# Reading a minibinder's interface with RecU

The binder covers a patch of RecU where strands carrying phenylalanine and leucine meet a helix and several loops, giving a greasy centre with a polar, partly charged rim. This target, from Exiguobacterium, is a resolvase that cuts Holliday junctions in DNA. All structures and changes in binding here come from computer prediction, not experiment.

Target sequence: MARASQRAGKEFETMITQANQVYKLQGKALIFKSEPGVKTIRGNAGKIIKTIYAEANGLDYFGTLEGGRGVFFEAKQTKGKSFPLKNIKAHQAETIRTLDKLHTTTFLLVRFSDIGKMYLLPPDAFLKAWDGWTKYSNRASIPLATFEASGVEIAATNGCAVDWLDAIKL

Starting binder, 79 residues: MSDAEEAALIFHSQFERAADRVERRLEDADSEEERRRARREFRDLRRVLRSMMRQFSRQGGSEEARKLADTFDRRFGRQ

The binder's first two helices lie across the patch. Each mutant is made from the best design so far and compared with it.

## R21K+E32D+V48A+Q59V

What do these mutations do to the starting design? They are predicted to be very harmful, leaving no reliable bound arrangement. Binder V48 rests against target L30, F32, G63 and T64, a space alanine may underfill. Binder R21's salt bridge to target E35 and Q59's hydrogen bond to the target L102 backbone are also at stake, so no single cause stands out.

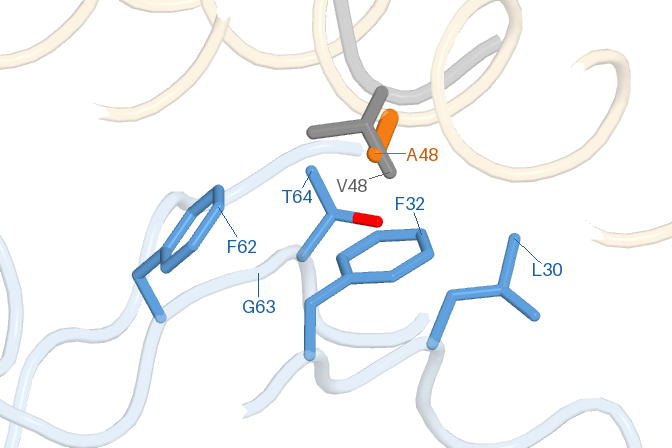
V48A near target L30, F32 and T64, with the old side chain gray, the new one orange and target residues blue. These views use one predicted model apiece and draw its polar contacts as dashes; the text goes by what most predictions agree on, which may be fewer bonds.

## S13L+R21Y+E27L+Q59R

How does this set fare? It too is predicted to be very harmful, and the binder cannot be placed with confidence. Binder S13 and E27 have little or no target contact, so suspicion falls on the others: tyrosine cannot keep R21's salt bridge, and arginine may fit Q59's site poorly.

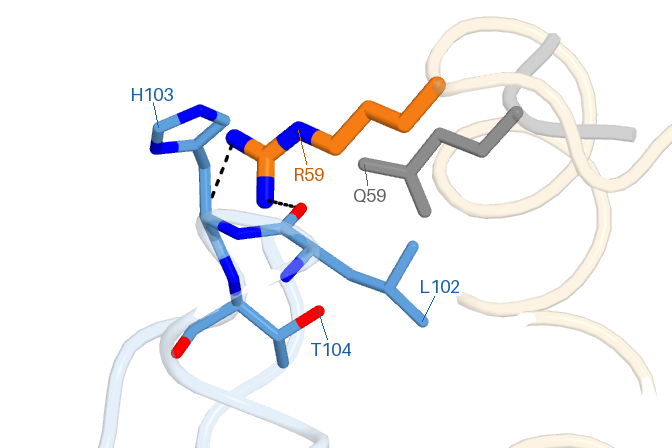
Q59R beside target L102, H103 and T104.

## D20H

Does histidine in place of aspartate matter? The swap is predicted to be harmless, though no gain, and is not kept. Neither side chain at this helix 1 position holds a lasting target contact. Elsewhere, binder D3 slips from target K101 without apparent cost.

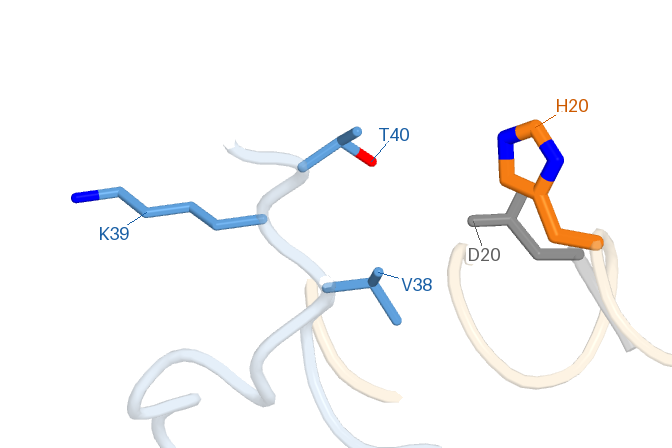
D20H with target V38, K39 and T40.

## R17I

What about trading arginine for isoleucine? This is predicted to be harmless, with no advantage, so arginine stays. Binder R17 hydrogen-bonds to the backbone of target E35 and N57 and touches A56, whereas isoleucine leans on target S34. Those loop hydrogen bonds appear dispensable here.

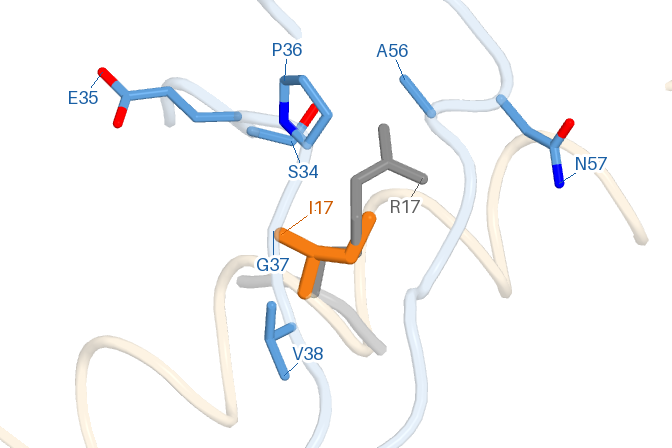
R17I among target S34, E35, A56 and N57.

## E6G+F11G+Q14L+L45F

What follows from this combination? It is predicted to be very harmful, with no dependable complex. Glycine strips away binder F11's ring, which meets target F62 and F72, and tends to destabilize helices. Leucine cannot make binder Q14's hydrogen bonds to target S34 and L59. Any of the mutations could contribute.

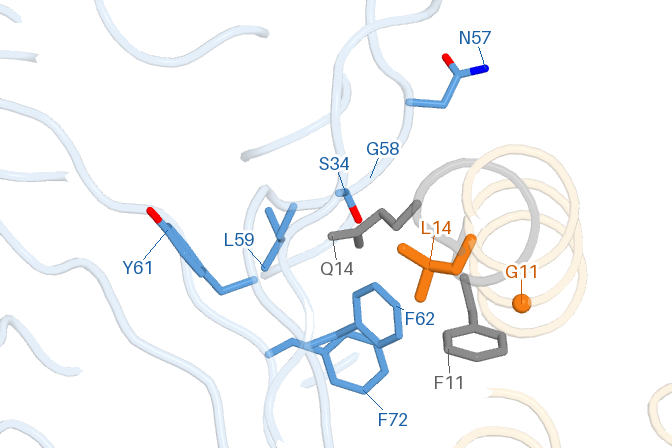
Q14L and F11G near target S34, L59, F62 and F72.

## D3Q

How much does glutamine change things near the binder's N terminus? A great deal: it is predicted to be very harmful. Binder D3 touches target K101 and L102, while glutamine keeps only L102. Losing a negative charge beside the lysine is a plausible reason, since the D20H mutant loses the K101 contact but keeps the charge and is tolerated.

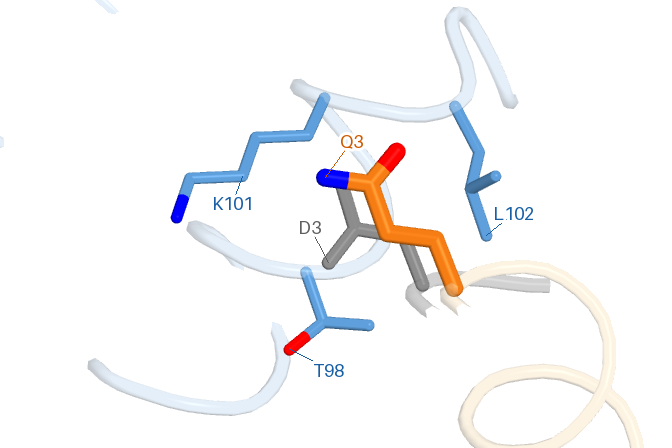
D3Q beside target T98, K101 and L102.

## R21F+L45V+V48I+Q55M

Where does a set of hydrophobic replacements lead? This one is predicted to be very harmful, and the binding geometry becomes uncertain. Binder R21 loses its charge, and methionine cannot reproduce Q55's hydrogen bonds to target G70 and T104. Both aliphatic swaps also reshape side chains lying against target F32, so the causes are entangled.

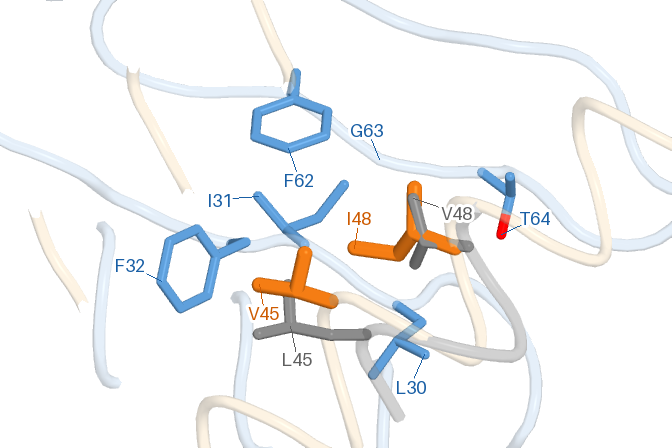
V48I and L45V near target L30, F32 and F62.

## F15Y

Does an added hydroxyl make a difference? It is predicted to be harmless, and is dropped for lack of gain. Either ring at binder position 15 only grazes target F62, which probably leaves room for the hydroxyl.

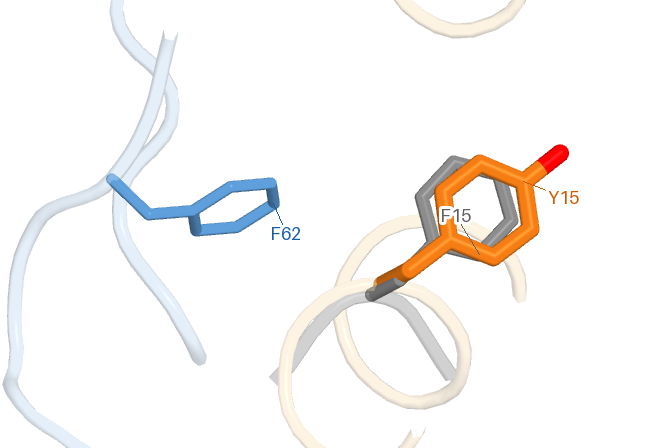
F15Y next to target F62.

## E16S

What happens when glutamate becomes serine? The mutation is predicted to be helpful, and this mutant becomes the best design so far. Neither side chain at this helix 1 position makes steady contact with the target. Binder D3 gains a contact with target T98, but the contacts offer no clear explanation.

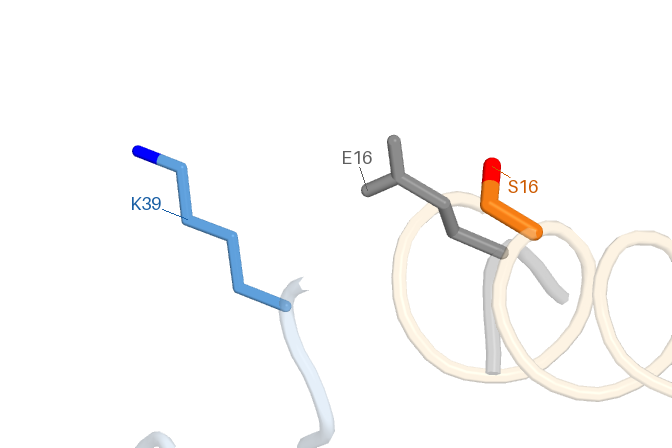
E16S with target K39.

## D3L+A4T+I10L+F11D

With E16S carried forward, how do these helix 1 mutations fare? They are predicted to be very harmful, yielding no trustworthy placement. Binder D3 loses its charge beside target K101, and aspartate replaces F11 against target F62 and F72. Burying a charge among aromatic rings is usually costly, though neither effect is isolated.

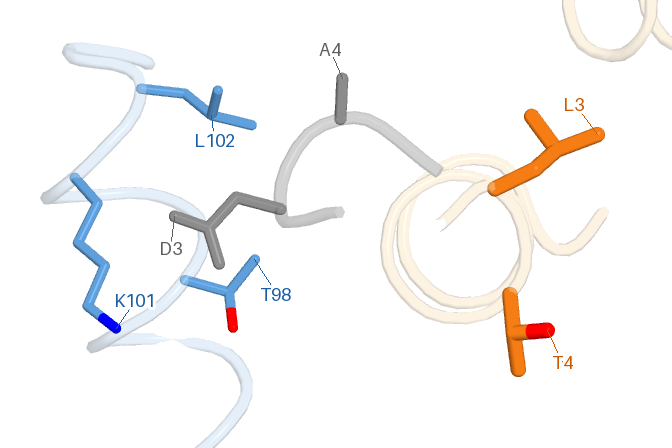
D3L and A4T, overlaid on the earlier design's pose, near target T98, K101 and L102.

## A7T

What does a slightly larger side chain do here? It is predicted to be harmful. Binder A7 skims target T98, L99 and L102, while threonine presses on L102. New contacts form elsewhere, but binder D3 loses target T98 and L102, and binder E6 loses its packing against T98. The extra bulk may nudge this end of the helix away.

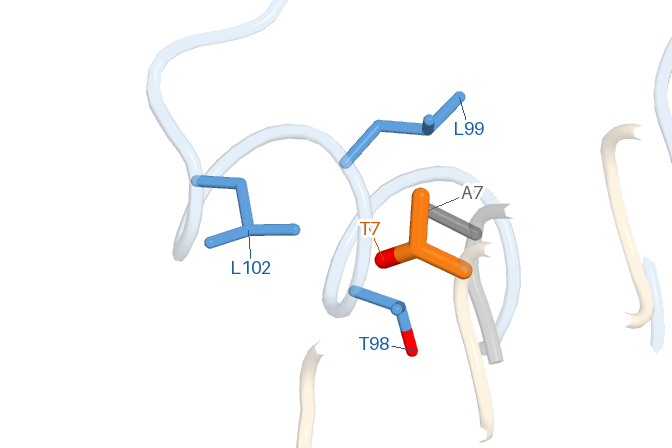
A7T facing target T98, L99 and L102.

## D3Y+A4F+I10D+R21Y

How does the binder take these replacements? They are predicted to be very harmful, and no convincing complex emerges. Binder D3 and R21 both lose charges that complement the target, while aspartate replaces I10 against target T95. The damage cannot be assigned to one of them.

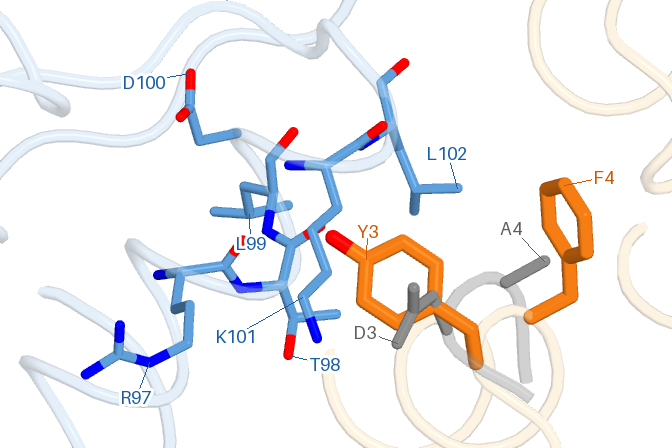
D3Y and A4F, overlaid on the earlier design's pose, near target T98, K101 and L102.

## S13T+F15D+D44Q+Q55H

What comes of changing both helices this way? The mutant is predicted to be very harmful, with its position on the target unresolved. Glutamine cannot keep binder D44's salt bridge to target K24, and histidine may miss Q55's hydrogen-bond partners. F15D also puts a charge near target F62.

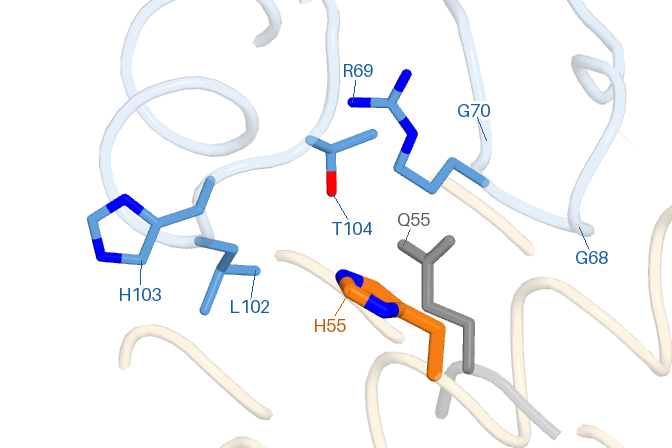
Q55H near target G70, H103 and T104.

## E6I+E32D+M52L+Q59V

How do these substitutions play out? They are predicted to be harmful. Leucine at binder position 52 keeps methionine's contacts with target T64, G70 and F72. Binder I6 and V59 touch target T98 and L102 respectively, but cannot form their predecessors' hydrogen bonds there, which may account for the decline.

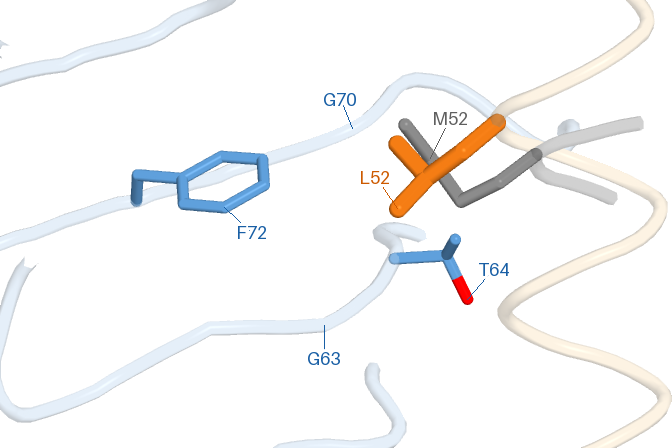
M52L against target T64, G70 and F72.

## Q55R

What if this glutamine becomes arginine? The change is predicted to be very harmful. Binder Q55, on helix 2, hydrogen-bonds to the target G70 backbone and to T104, whereas arginine only brushes target H103. Binder F11 also loses target F62. The site seems to suit a neutral amide of glutamine's reach.

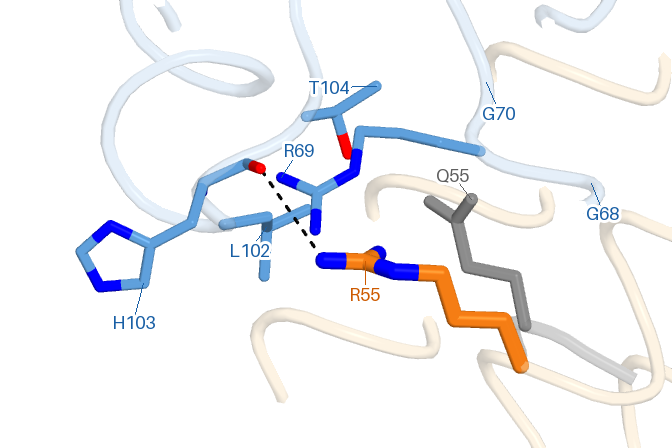
Q55R near target G70, H103 and T104.

## Q14M+A18K+M52H+T71E

What is the effect of this group? It is predicted to be helpful, and all four mutations join E16S in the best design so far.

Binder M14 gives up glutamine's hydrogen bonds but nestles against target G58, L59, F62 and F72, a largely nonpolar hollow. Binder A18 touches only target F62, while lysine also reaches F32, hydrogen-bonds to the K33 backbone and forms a salt bridge with E35. Binder H52 keeps target G70 and F72 and adds a hydrogen bond to the G63 backbone. Binder E71, on helix 3, has no steady target contact. The interface changes make chemical sense, but none can be credited alone.

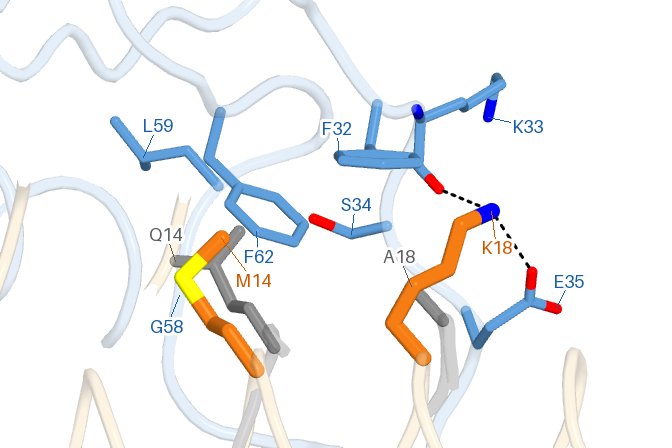
Q14M and A18K among target F32, K33, E35, L59 and F62.

## R17I+E41D+Q55K+Q59E

How does the updated binder respond to these? They are predicted to be very harmful. Binder K55 loses the hydrogen bond to target G70, E59 loses its hold on target L102 and T104, and the shorter D41 hardly reaches target F32. R17I alone is tolerated in the starting design, so the helix 2 mutations are likelier causes, with Q55K echoing Q55R.

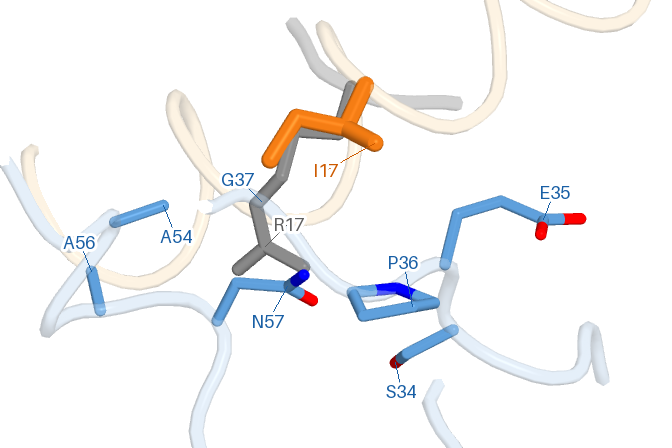
R17I near target E35, A56 and N57.

## L45V

What does shortening this leucine do? It is predicted to be very harmful, leaving no well-defined binding mode. Binder L45 lies against target F32. Valine reaches less far and favors helices less, so it may weaken both that contact and helix 2.

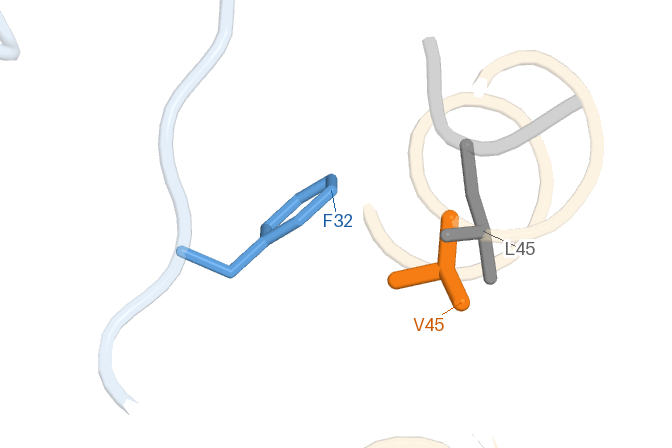
L45V beside target F32.

## What the target asks of a binder

The best design overall carries Q14M+E16S+A18K+M52H+T71E. It is predicted to bind far better than the start, with a confidently modelled interface.

Final binder: MSDAEEAALIFHSMFSRKADRVERRLEDADSEEERRRARREFRDLRRVLRSHMRQFSRQGGSEEARKLADEFDRRFGRQ

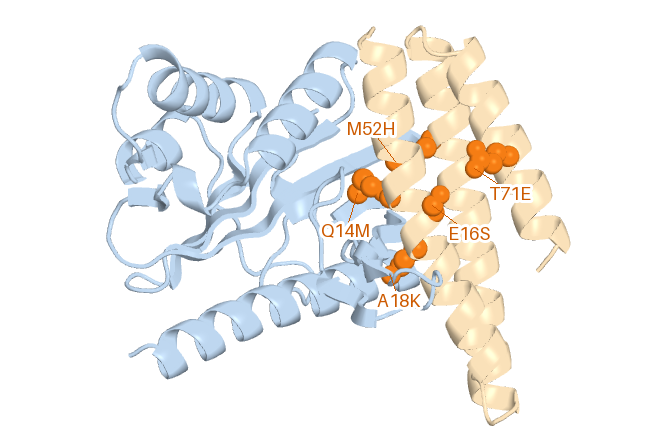
The whole final complex, with the target pale blue, the binder pale orange and side chains that differ from the start as orange spheres.

The predictions favor a hydrophobic centre, with binder F11, M14, L45 and V48 covering target L30, F32, F62 and F72. Around it they favor matched charges: binder D3 with target K101, D44 with K24, and K18 and R21 with E35. Binder H52, Q55 and Q59 supply hydrogen bonds to the target backbone at G63, G70 and L102.

Single mutations give the firmest guidance, favoring aspartate at binder position 3, a small alanine at 7, serine at 16, leucine at 45 and glutamine at 55. Positions 15, 17 and 20 tolerate the single swaps tried. Support for the other choices rests on grouped mutations and modelled contacts.

The predictions argue against neutralizing binder position 3, crowding position 7, shortening position 45 or putting a long positive side chain at 55. More tentatively, they disfavor charges in the aromatic centre and greasy replacements for the rim's salt bridges and hydrogen bonds.